# Reading a nanobody interface with an archaeal peptidase domain

The target is a peptidase A2 domain-containing protein from the TACK group of archaea, and the binder is a 121-residue nanobody. All structures and outcomes here are computed, so each verdict describes a predicted interface with no experiment behind it.

Target sequence: MGLVYVDAVVKHGDKSVPVKLLVDSGAVYTVLRRDVWEYLGLKPMQEMEFVLADGTVIRRWVSEAVIELRGYGERHTPVVLGETEDENLLGTVTLEIFGLVLDPFRRELRPARMLMK

Starting design: QWQLVESGGGLVQAGGSLRLSCTASGRSFSDYVMGWYRQTAGNEREWVAFIYPDGSTKYADSVKGRFTISRDNAKNTVYLQMNSLKPEDTAVYYCARFKHSFGRIASLVYWGQGTPVTVSS

In silico complex, binder last:
């Protein structure tokens, strides 16, 4: 399966930004690049530790934003305040908040309550 | 609740060997990257080794040829075999787990409590 992207709108206060998010089951929190969250005015709330592919441990601030997914409305969700070298990722916590899972064959999100475990 | 429990640390003479173990609670152990880090007082944690779900491994240059990481998915356990130990290997050793990610930032890392290793000259 190739990479799956979804179109979203990230919101804070009166500001909104359309963002293409890479669906990533390895990402716990949704990650926003610096240009996105700076424009929105998101403020750091909690610092957490993450690991890079090369084993380096880094710290990033976590905040909260509203994310709209077409057809699924909008929800408040934790987001990592990424740097310019980080990617815009849709993480598993946000998927759970929306009650969604990735359908790898259709390359789209769908409701989790339809998922037979 | 996620828990990682390290064991096997202790005091050993230079040139000796130790085997560390880390047992994970929780589901899907076989899906995670498991790793070892170490930390000396006043310093940040230093990466030691990873083992991936497919069994492939990576090592820090300072331990290549001396340390071997392995896993037993049936026991939810990762091991670090440490041979030819040197005084500079003295540290608290921490088990870590995370999922491999497509992005630069992998996953939120989860740590164990640490097991101290002292290598005497």
């Amino acid at each position: 399966m190739g990479l799956v992207y979804v179109d979203a709108v990230v919101k804070h206060g009166d500001k909104s930004v359309p963002v293409k998010l890479l669906v990533d089951s390895g990402a716990v929190y949704t990650v926003l690049r610096r240009d996105v969250w700076e424009y929105l005015g998101l403020k750091p709330m909690q610092e957490m530790e993450f690991v890079l592919a090369d084993g380096t441990v880094i710290r990033r601030w976590v905040s909260e934003a509203v994310i709209e997914l077409r057809g699924y409305g909008e929800r408040h969700t934790p987001v990592v305040l990424g740097e310019t070298e980080d990617e815009n990722l849709l993480g598993t916590v946000t998927l759970e908040i929306f009650g969604l899972v990735l359908d790898p064959f259709r390359r789209e999100l769908r409701p989790a309550r339809m998922l037979m475990k | 609740q996620w828990q990682l429990v390290e064991s096997g640390g202790g005091l050993v003479q230079a040139g000796g060997s130790l085997r560390l173990s880390c047992t994970a609670s929780g589901r899907s152990f076989s899906d995670y990257v498991m790793g070892w880090y170490r930390q000396t007082a006043g310093n940040e944690r230093e990466w030691v080794a990873f083992i991936y779900p497919d069994g492939s491994t990576k090592y820090a240059d300072s331990v290549k040829g001396r340390f071997t990481i392995s896993r037993d998915n049936a026991k939810n356990t990762v091991y670090l075999q440490m041979n030819s130990l040197k005084p500079e290997d003295t540290a608290v050793y921490y088990c870590a787990r995370f999922k491999h990610s497509f992005g630069r930032i992998a996953s939120l890392v989860y740590w164990g409590q640490g097991t101290p290793v002292t290598v005497s000259s």

Numbering runs sequentially along each chain, without an antibody scheme.

The starting design sits mainly on its CDR3 loop. Binder residues 99 to 103 lie by the target loop carrying Asp24 and Gly26, binder Arg104 reaches target Glu85 and Asp86, and the following stretch meets the target strand from Met48 to Val51. The nanobody's Tyr37, Trp47, Phe50 and Trp111 cover target Gly55 and Val57.

Each design is built from and compared with the best so far, called the parent.

## Around the target's Asp24 loop

Does binding get better or worse with Y52S+S101H+F102W? Binder Tyr52 grazes target Ala53. Ser101 and the Phe102 backbone hydrogen-bond to target Asp24, and Phe102 also rests against target Leu3.

Prediction: Worse, most likely. The design has no reliable placement on the target. Larger rings may crowd Asp24, though their effect cannot be separated from the loss of Tyr52.

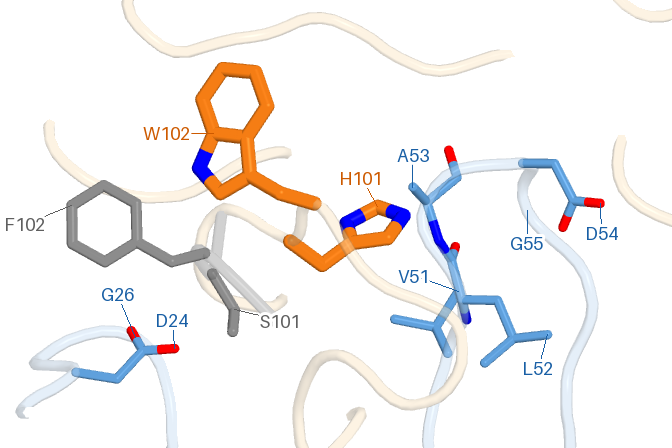
S101H and F102W overlaid on the parent's pose near target Asp24, Gly26 and Ala53, with old side chains gray, new ones orange and target residues blue. Only one of the repeated predictions is pictured each time, with dashes for its possible hydrogen bonds; the text goes by what most predictions agree on, which may be fewer bonds.

Is there any binding penalty from S101K+R104I+I105L? Binder Ser101 bonds to target Asp24, Arg104 forms salt bridges with target Glu85 and Asp86, and Ile105 lies against target Phe50, Ile58 and Asp86.

Prediction: Yes, a penalty. No convincing complex emerges. Isoleucine cannot replace arginine's charge pairing, which is one plausible cause.

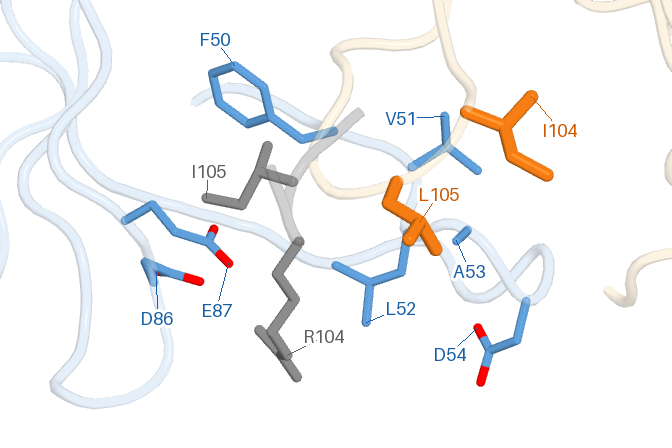
I105L and R104I on the parent's pose, near target Phe50, Leu52 and Asp86.

Is binding impaired by K99Q+S101K+R104I? Binder Lys99 and Ser101 both touch target Gly26, while Arg104 spans target Leu52 and the acidic Glu85 and Asp86.

Prediction: Yes, impaired. The binding position is uncertain. Lysine at 101 could in principle pair with target Asp24, but any such benefit appears too small to offset the rest.

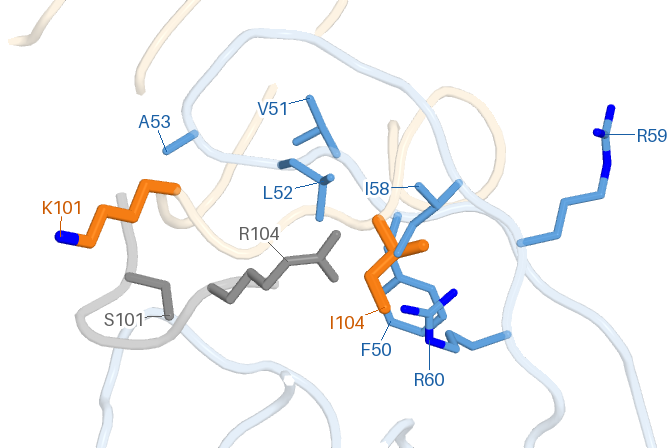
R104I and S101K on the parent's pose, with target Leu52, Ile58 and Arg60.

Does K99L+H100V+F102L improve or worsen binding? Binder Lys99 rests on target Gly26, which His100 only brushes, and Phe102 contacts target Leu3 and Asp24.

Prediction: It improves binding, and this design becomes the parent. Leu102 trades target Leu3 for Leu22 and keeps its backbone bond to Asp24. Leu99 and Val100 touch what their predecessors did, while Ser101 loses its packing against target Gly26. Leucine may fit the hydrophobic spot beside Asp24 better than a rigid ring, but the three substitutions share the credit.

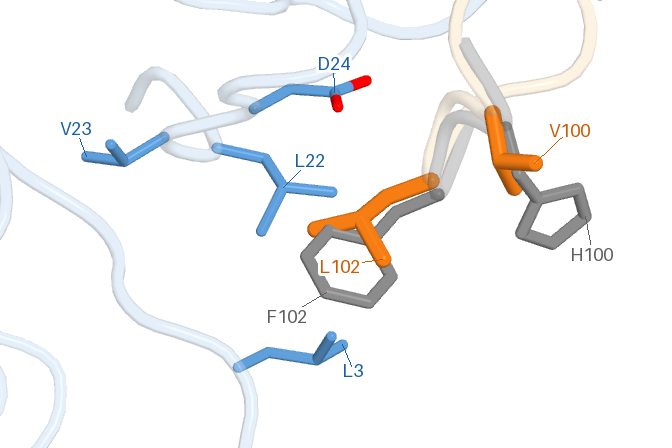
F102L and H100V with target Leu3, Leu22, Val23 and Asp24.

## Across the CDR3 footprint

Would L102R+L108F+V109K count as affinity-maturing? Binder Leu102 sits against target Leu22 and Asp24, Leu108 against target Val28, Met48 and Phe50, and Val109 against target Glu49.

Prediction: No, expected affinity erodes sharply. The model finds no dependable pose. Although acidic partners are nearby, long charged side chains may be poor replacements for compact hydrophobic packing, and phenylalanine may be too bulky at 108.

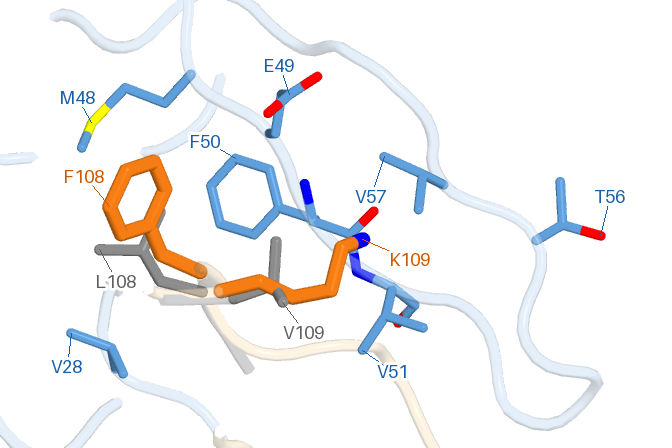
L108F and V109K on the parent's pose, near target Val28, Met48, Glu49 and Phe50.

Is binding better or worse with S101E+L102K+V109Y? Binder Ser101 hydrogen-bonds to target Asp24, Leu102 meets target Leu22, and Val109 leans on target Glu49.

Prediction: Much worse, most likely. The complex is poorly defined. Glutamate could repel target Asp24, and lysine would bring a charge next to the nonpolar target Leu22.

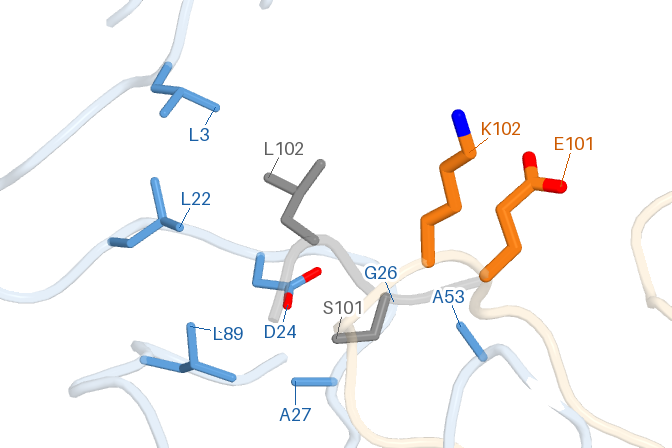
L102K and S101E on the parent's pose, near target Leu22, Asp24 and Gly26.

Does R104K+S107I carry a binding penalty? Binder Arg104 pairs with target Glu85 and Asp86, close to the target's positive Arg60. Ser107 skims target Gly26, Val28, Phe50 and Val51.

Prediction: Yes, a large one. The binder cannot be placed with confidence even though its charge is conserved. Lysine may miss arginine's broad hydrogen-bonding geometry, or isoleucine may lack room at 107.

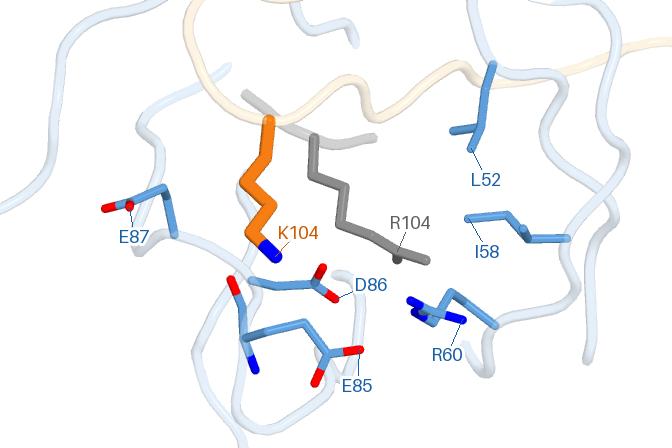
R104K with target Leu52, Arg60, Glu85 and Asp86.

## The patch at target Val28, Met48 and Phe50

Does V100K+L108P impair binding? Binder Val100 has only glancing contact with target Gly26, while Leu108 covers target Val28, Met48 and Phe50.

Prediction: Not at all; modelled binding is enhanced, and this design becomes the parent. Pro108 keeps leucine's partners and adds target Tyr29, while Lys100 stays peripheral. Binder Phe50 and Val109 both gain contact with target Val51. Proline may hold the backbone in a useful shape while its ring fills the hydrophobic patch.

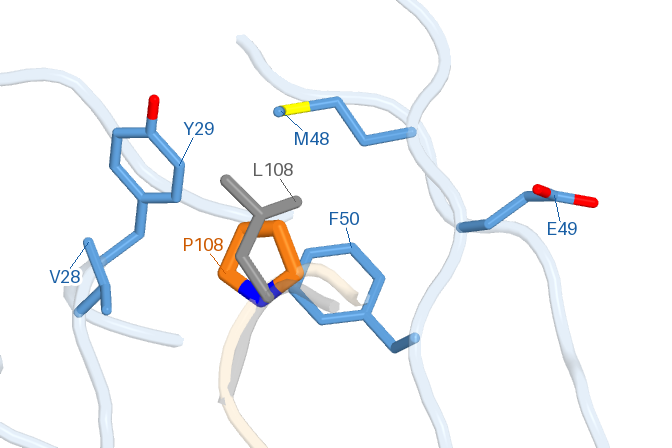
L108P with target Val28, Tyr29, Met48 and Phe50.

Does P108L improve or worsen binding? Binder Pro108 touches target Val28, Tyr29, Met48 and Phe50, and this substitution restores leucine while keeping Lys100.

Prediction: It worsens binding greatly. No trustworthy pose remains, which points to proline as the source of the preceding gain. Leucine does allow a pose in earlier parents lacking Lys100, and the contacts do not explain that difference.

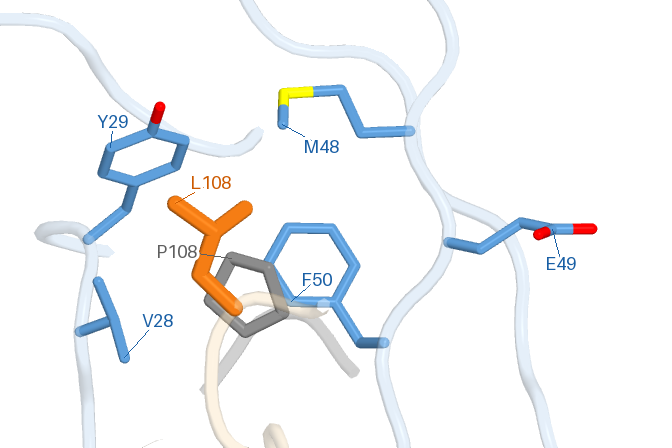
P108L with target Val28, Tyr29, Met48 and Phe50.

## The CDR3 backbone and its neighbours

Would G103P be an affinity-maturing substitution? Binder Gly103 hydrogen-bonds through its backbone to target Asp24.

Prediction: No, computed affinity falls steeply. The design has no clear docking position. Proline lacks a backbone NH and cannot adopt many of glycine's angles, so it probably disrupts the bond or the loop's shape.

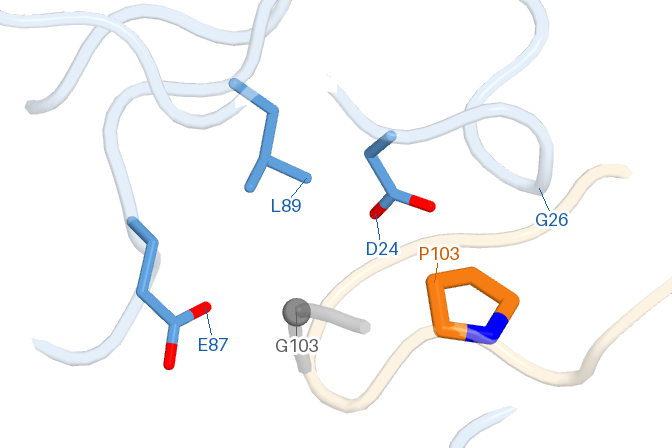
G103P on the parent's pose, near target Asp24, Gly26, Glu87 and Leu89.

Does binding get better or worse with F98V+S101K? Binder Phe98 lies against target Val51, and Ser101 bonds to target Asp24.

Prediction: Far worse, most likely. The modelled arrangement is unreliable. Valine may fall short of target Val51, while lysine may be too long to reproduce serine's close hydrogen bond.

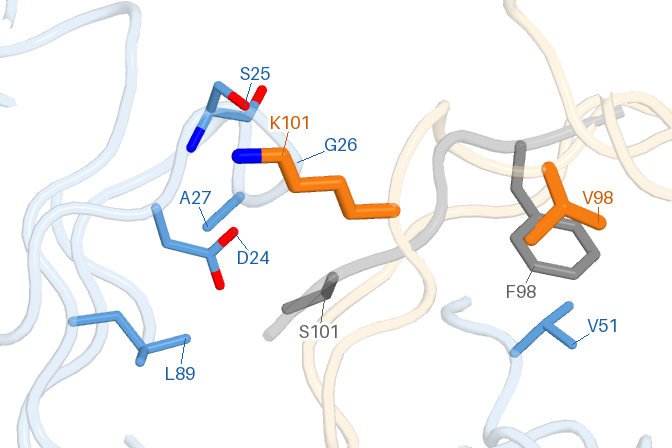
S101K and F98V on the parent's pose, near target Asp24, Gly26 and Val51.

Any binding penalty from F98H+R104I+S107A? Binder Phe98 contacts target Val51, Arg104 bridges to target Glu85 and Asp86, and Ser107 lightly touches target Gly26, Val28 and Phe50.

Prediction: Yes, a heavy one. No well-defined complex appears. Lost salt bridges and a more polar ring at 98 are both reasonable suspects, and alanine's part is unknown.

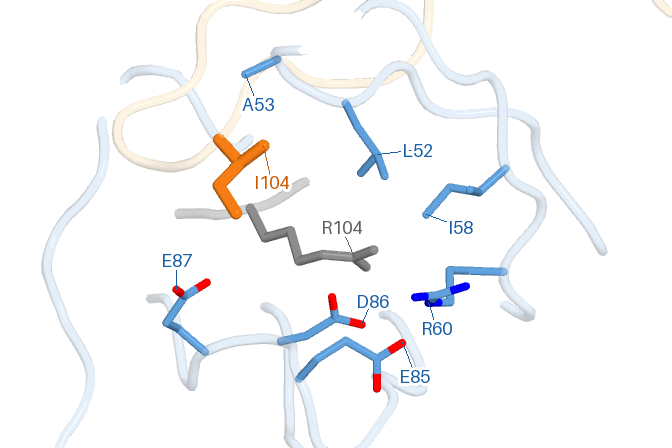
R104I on the parent's pose, near target Leu52, Glu85, Asp86 and Glu87.

Is binding impaired by P108G? The ring of binder Pro108 sits among target Val28, Tyr29, Met48 and Phe50.

Prediction: Yes, severely. The binder's position becomes uncertain. Glycine removes both packing surface and backbone restraint. Since hydrophobic leucine also fares badly in this parent, proline's particular shape or stiffness seems to matter.

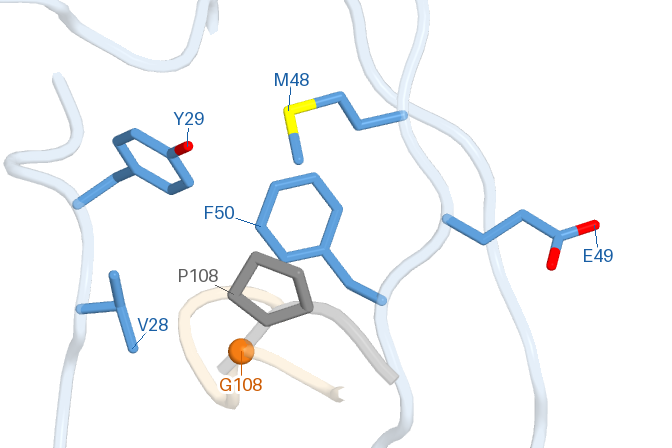
P108G with target Val28, Tyr29, Met48 and Phe50.

## Target Val51 and the surrounding loops

Does F98Y+R104L improve or worsen binding? Binder Phe98 meets target Val51, while Arg104 rests on target Leu52 and pairs with Glu85 and Asp86.

Prediction: It worsens binding substantially. There is no secure pose to inspect. Leucine could mimic arginine's nonpolar stem but offers the acidic loop no charge, and tyrosine's hydroxyl may add a cost of its own.

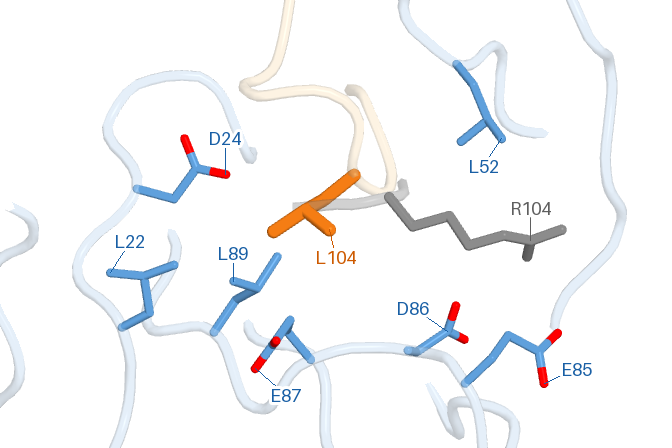
R104L with target Leu52, Glu85, Asp86 and Glu87.

Would F50L+L99P mature affinity? The binder's own Phe50, in CDR2, covers target Val51 and Gly55, and Leu99 touches target Gly26.

Prediction: No, expected affinity drops a long way. The model cannot settle on a placement. A smaller side chain at 50 may leave a gap, or proline may distort the base of CDR3.

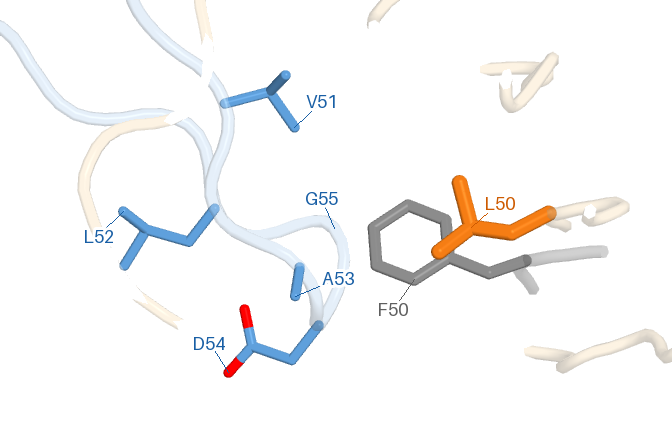
Binder F50L with target Val51, Ala53 and Gly55.

Is binding better or worse with F98H+R104G? Binder Phe98 presses on target Val51. Besides its salt bridges, Arg104 makes a backbone hydrogen bond to target Glu87.

Prediction: Much worse, most likely. A credible pose is missing. Glycine strips away the charge and packing at 104 and may loosen the loop, though histidine could also contribute.

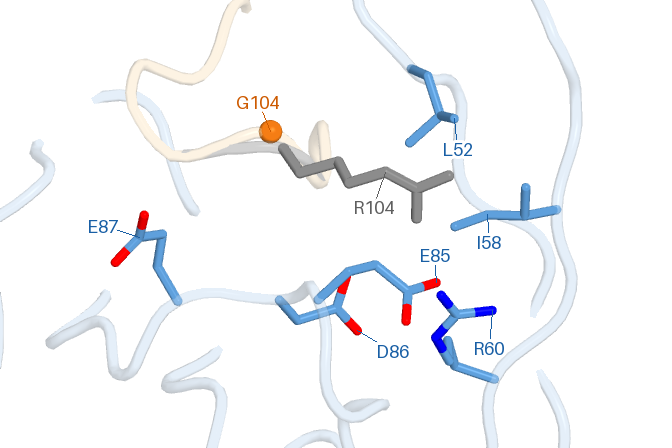
R104G with target Leu52, Glu85, Asp86 and Glu87.

Is there a binding penalty from F98L+V109A? Binder Phe98 and Val109 both contact target Val51, and Val109 also lies against target Glu49, with a hydrogen bond between their backbones.

Prediction: Yes, a large penalty. The interface is no longer confidently modelled. Both replacements are nonpolar but smaller, suggesting that covering target Val51 takes enough side-chain volume.

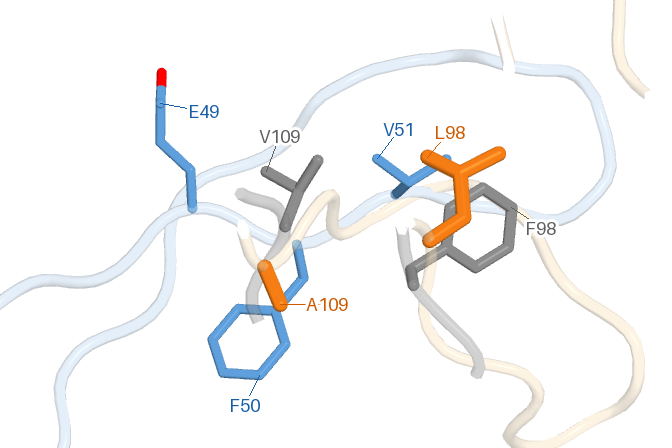
V109A and F98L on the parent's pose, near target Glu49, Phe50 and Val51.

Does A106G impair binding? In the current parent, binder Ala106 only grazes target Gly26 and Phe50.

Prediction: Not at all; computed binding is enhanced, and the substitution is kept. Gly106 brushes the same residues plus target Ala27, and neighbouring Ser107 gains a backbone-to-backbone hydrogen bond with target Gly26. Removing the methyl group probably lets the loop bend into position for that bond.

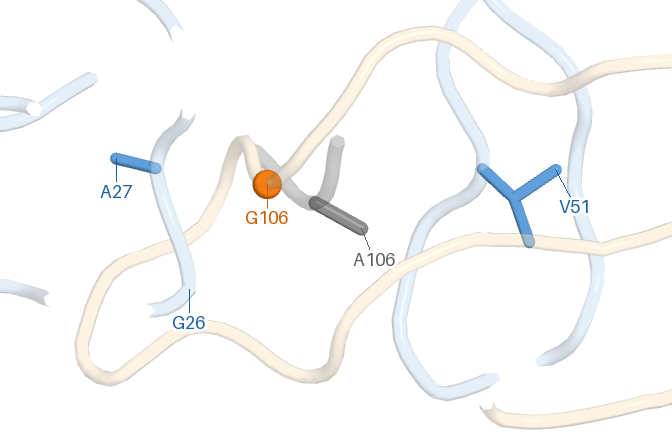
A106G with target Gly26, Ala27 and Val51.

## The whole interface

The best design is the A106G variant, which differs from the start by K99L+H100K+F102L+A106G+L108P. It ranks far above the starting design, and its predicted interface is moderately confident.

Final design: QWQLVESGGGLVQAGGSLRLSCTASGRSFSDYVMGWYRQTAGNEREWVAFIYPDGSTKYADSVKGRFTISRDNAKNTVYLQMNSLKPEDTAVYYCARFLKSLGRIGSPVYWGQGTPVTVSS

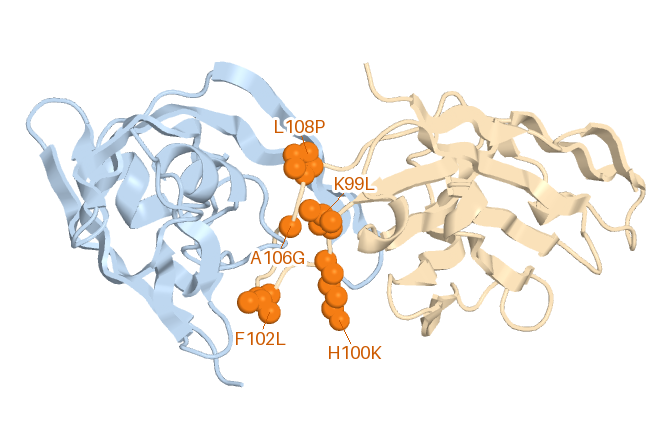
The final complex, with the target pale blue, the binder pale orange and side chains that differ from the start as orange spheres.

The predictions favor a CDR3 whose backbone closely follows the target. Around target Asp24, that means a small hydrogen-bonding Ser101, an aliphatic Leu102 reaching target Leu22, and glycine at 103, with Leu99 nearby on target Gly26. The acidic loop at target Glu85 and Asp86 appears to suit Arg104, flanked by hydrophobic Ile105. Every design replacing Phe98, Ser101 or Arg104 ranks lower, although each carries other substitutions too.

Along the target's Met48 to Val51 strand, the favored binder surface is hydrophobic: Pro108, Val109, and the rings of Phe50 and Phe98. Framework Tyr37, Trp47 and Trp111 extend the contact over target Gly55 and Val57, but are never varied.

The clearest evidence concerns loop shape, where single substitutions favor glycine at 103 and 106 and proline at 108. The predictions argue against stiffening position 103 or loosening 108 and, more tentatively, against bulky or charged residues at 101 and 102, replacing Arg104, or shrinking the side chains that cover target Val51.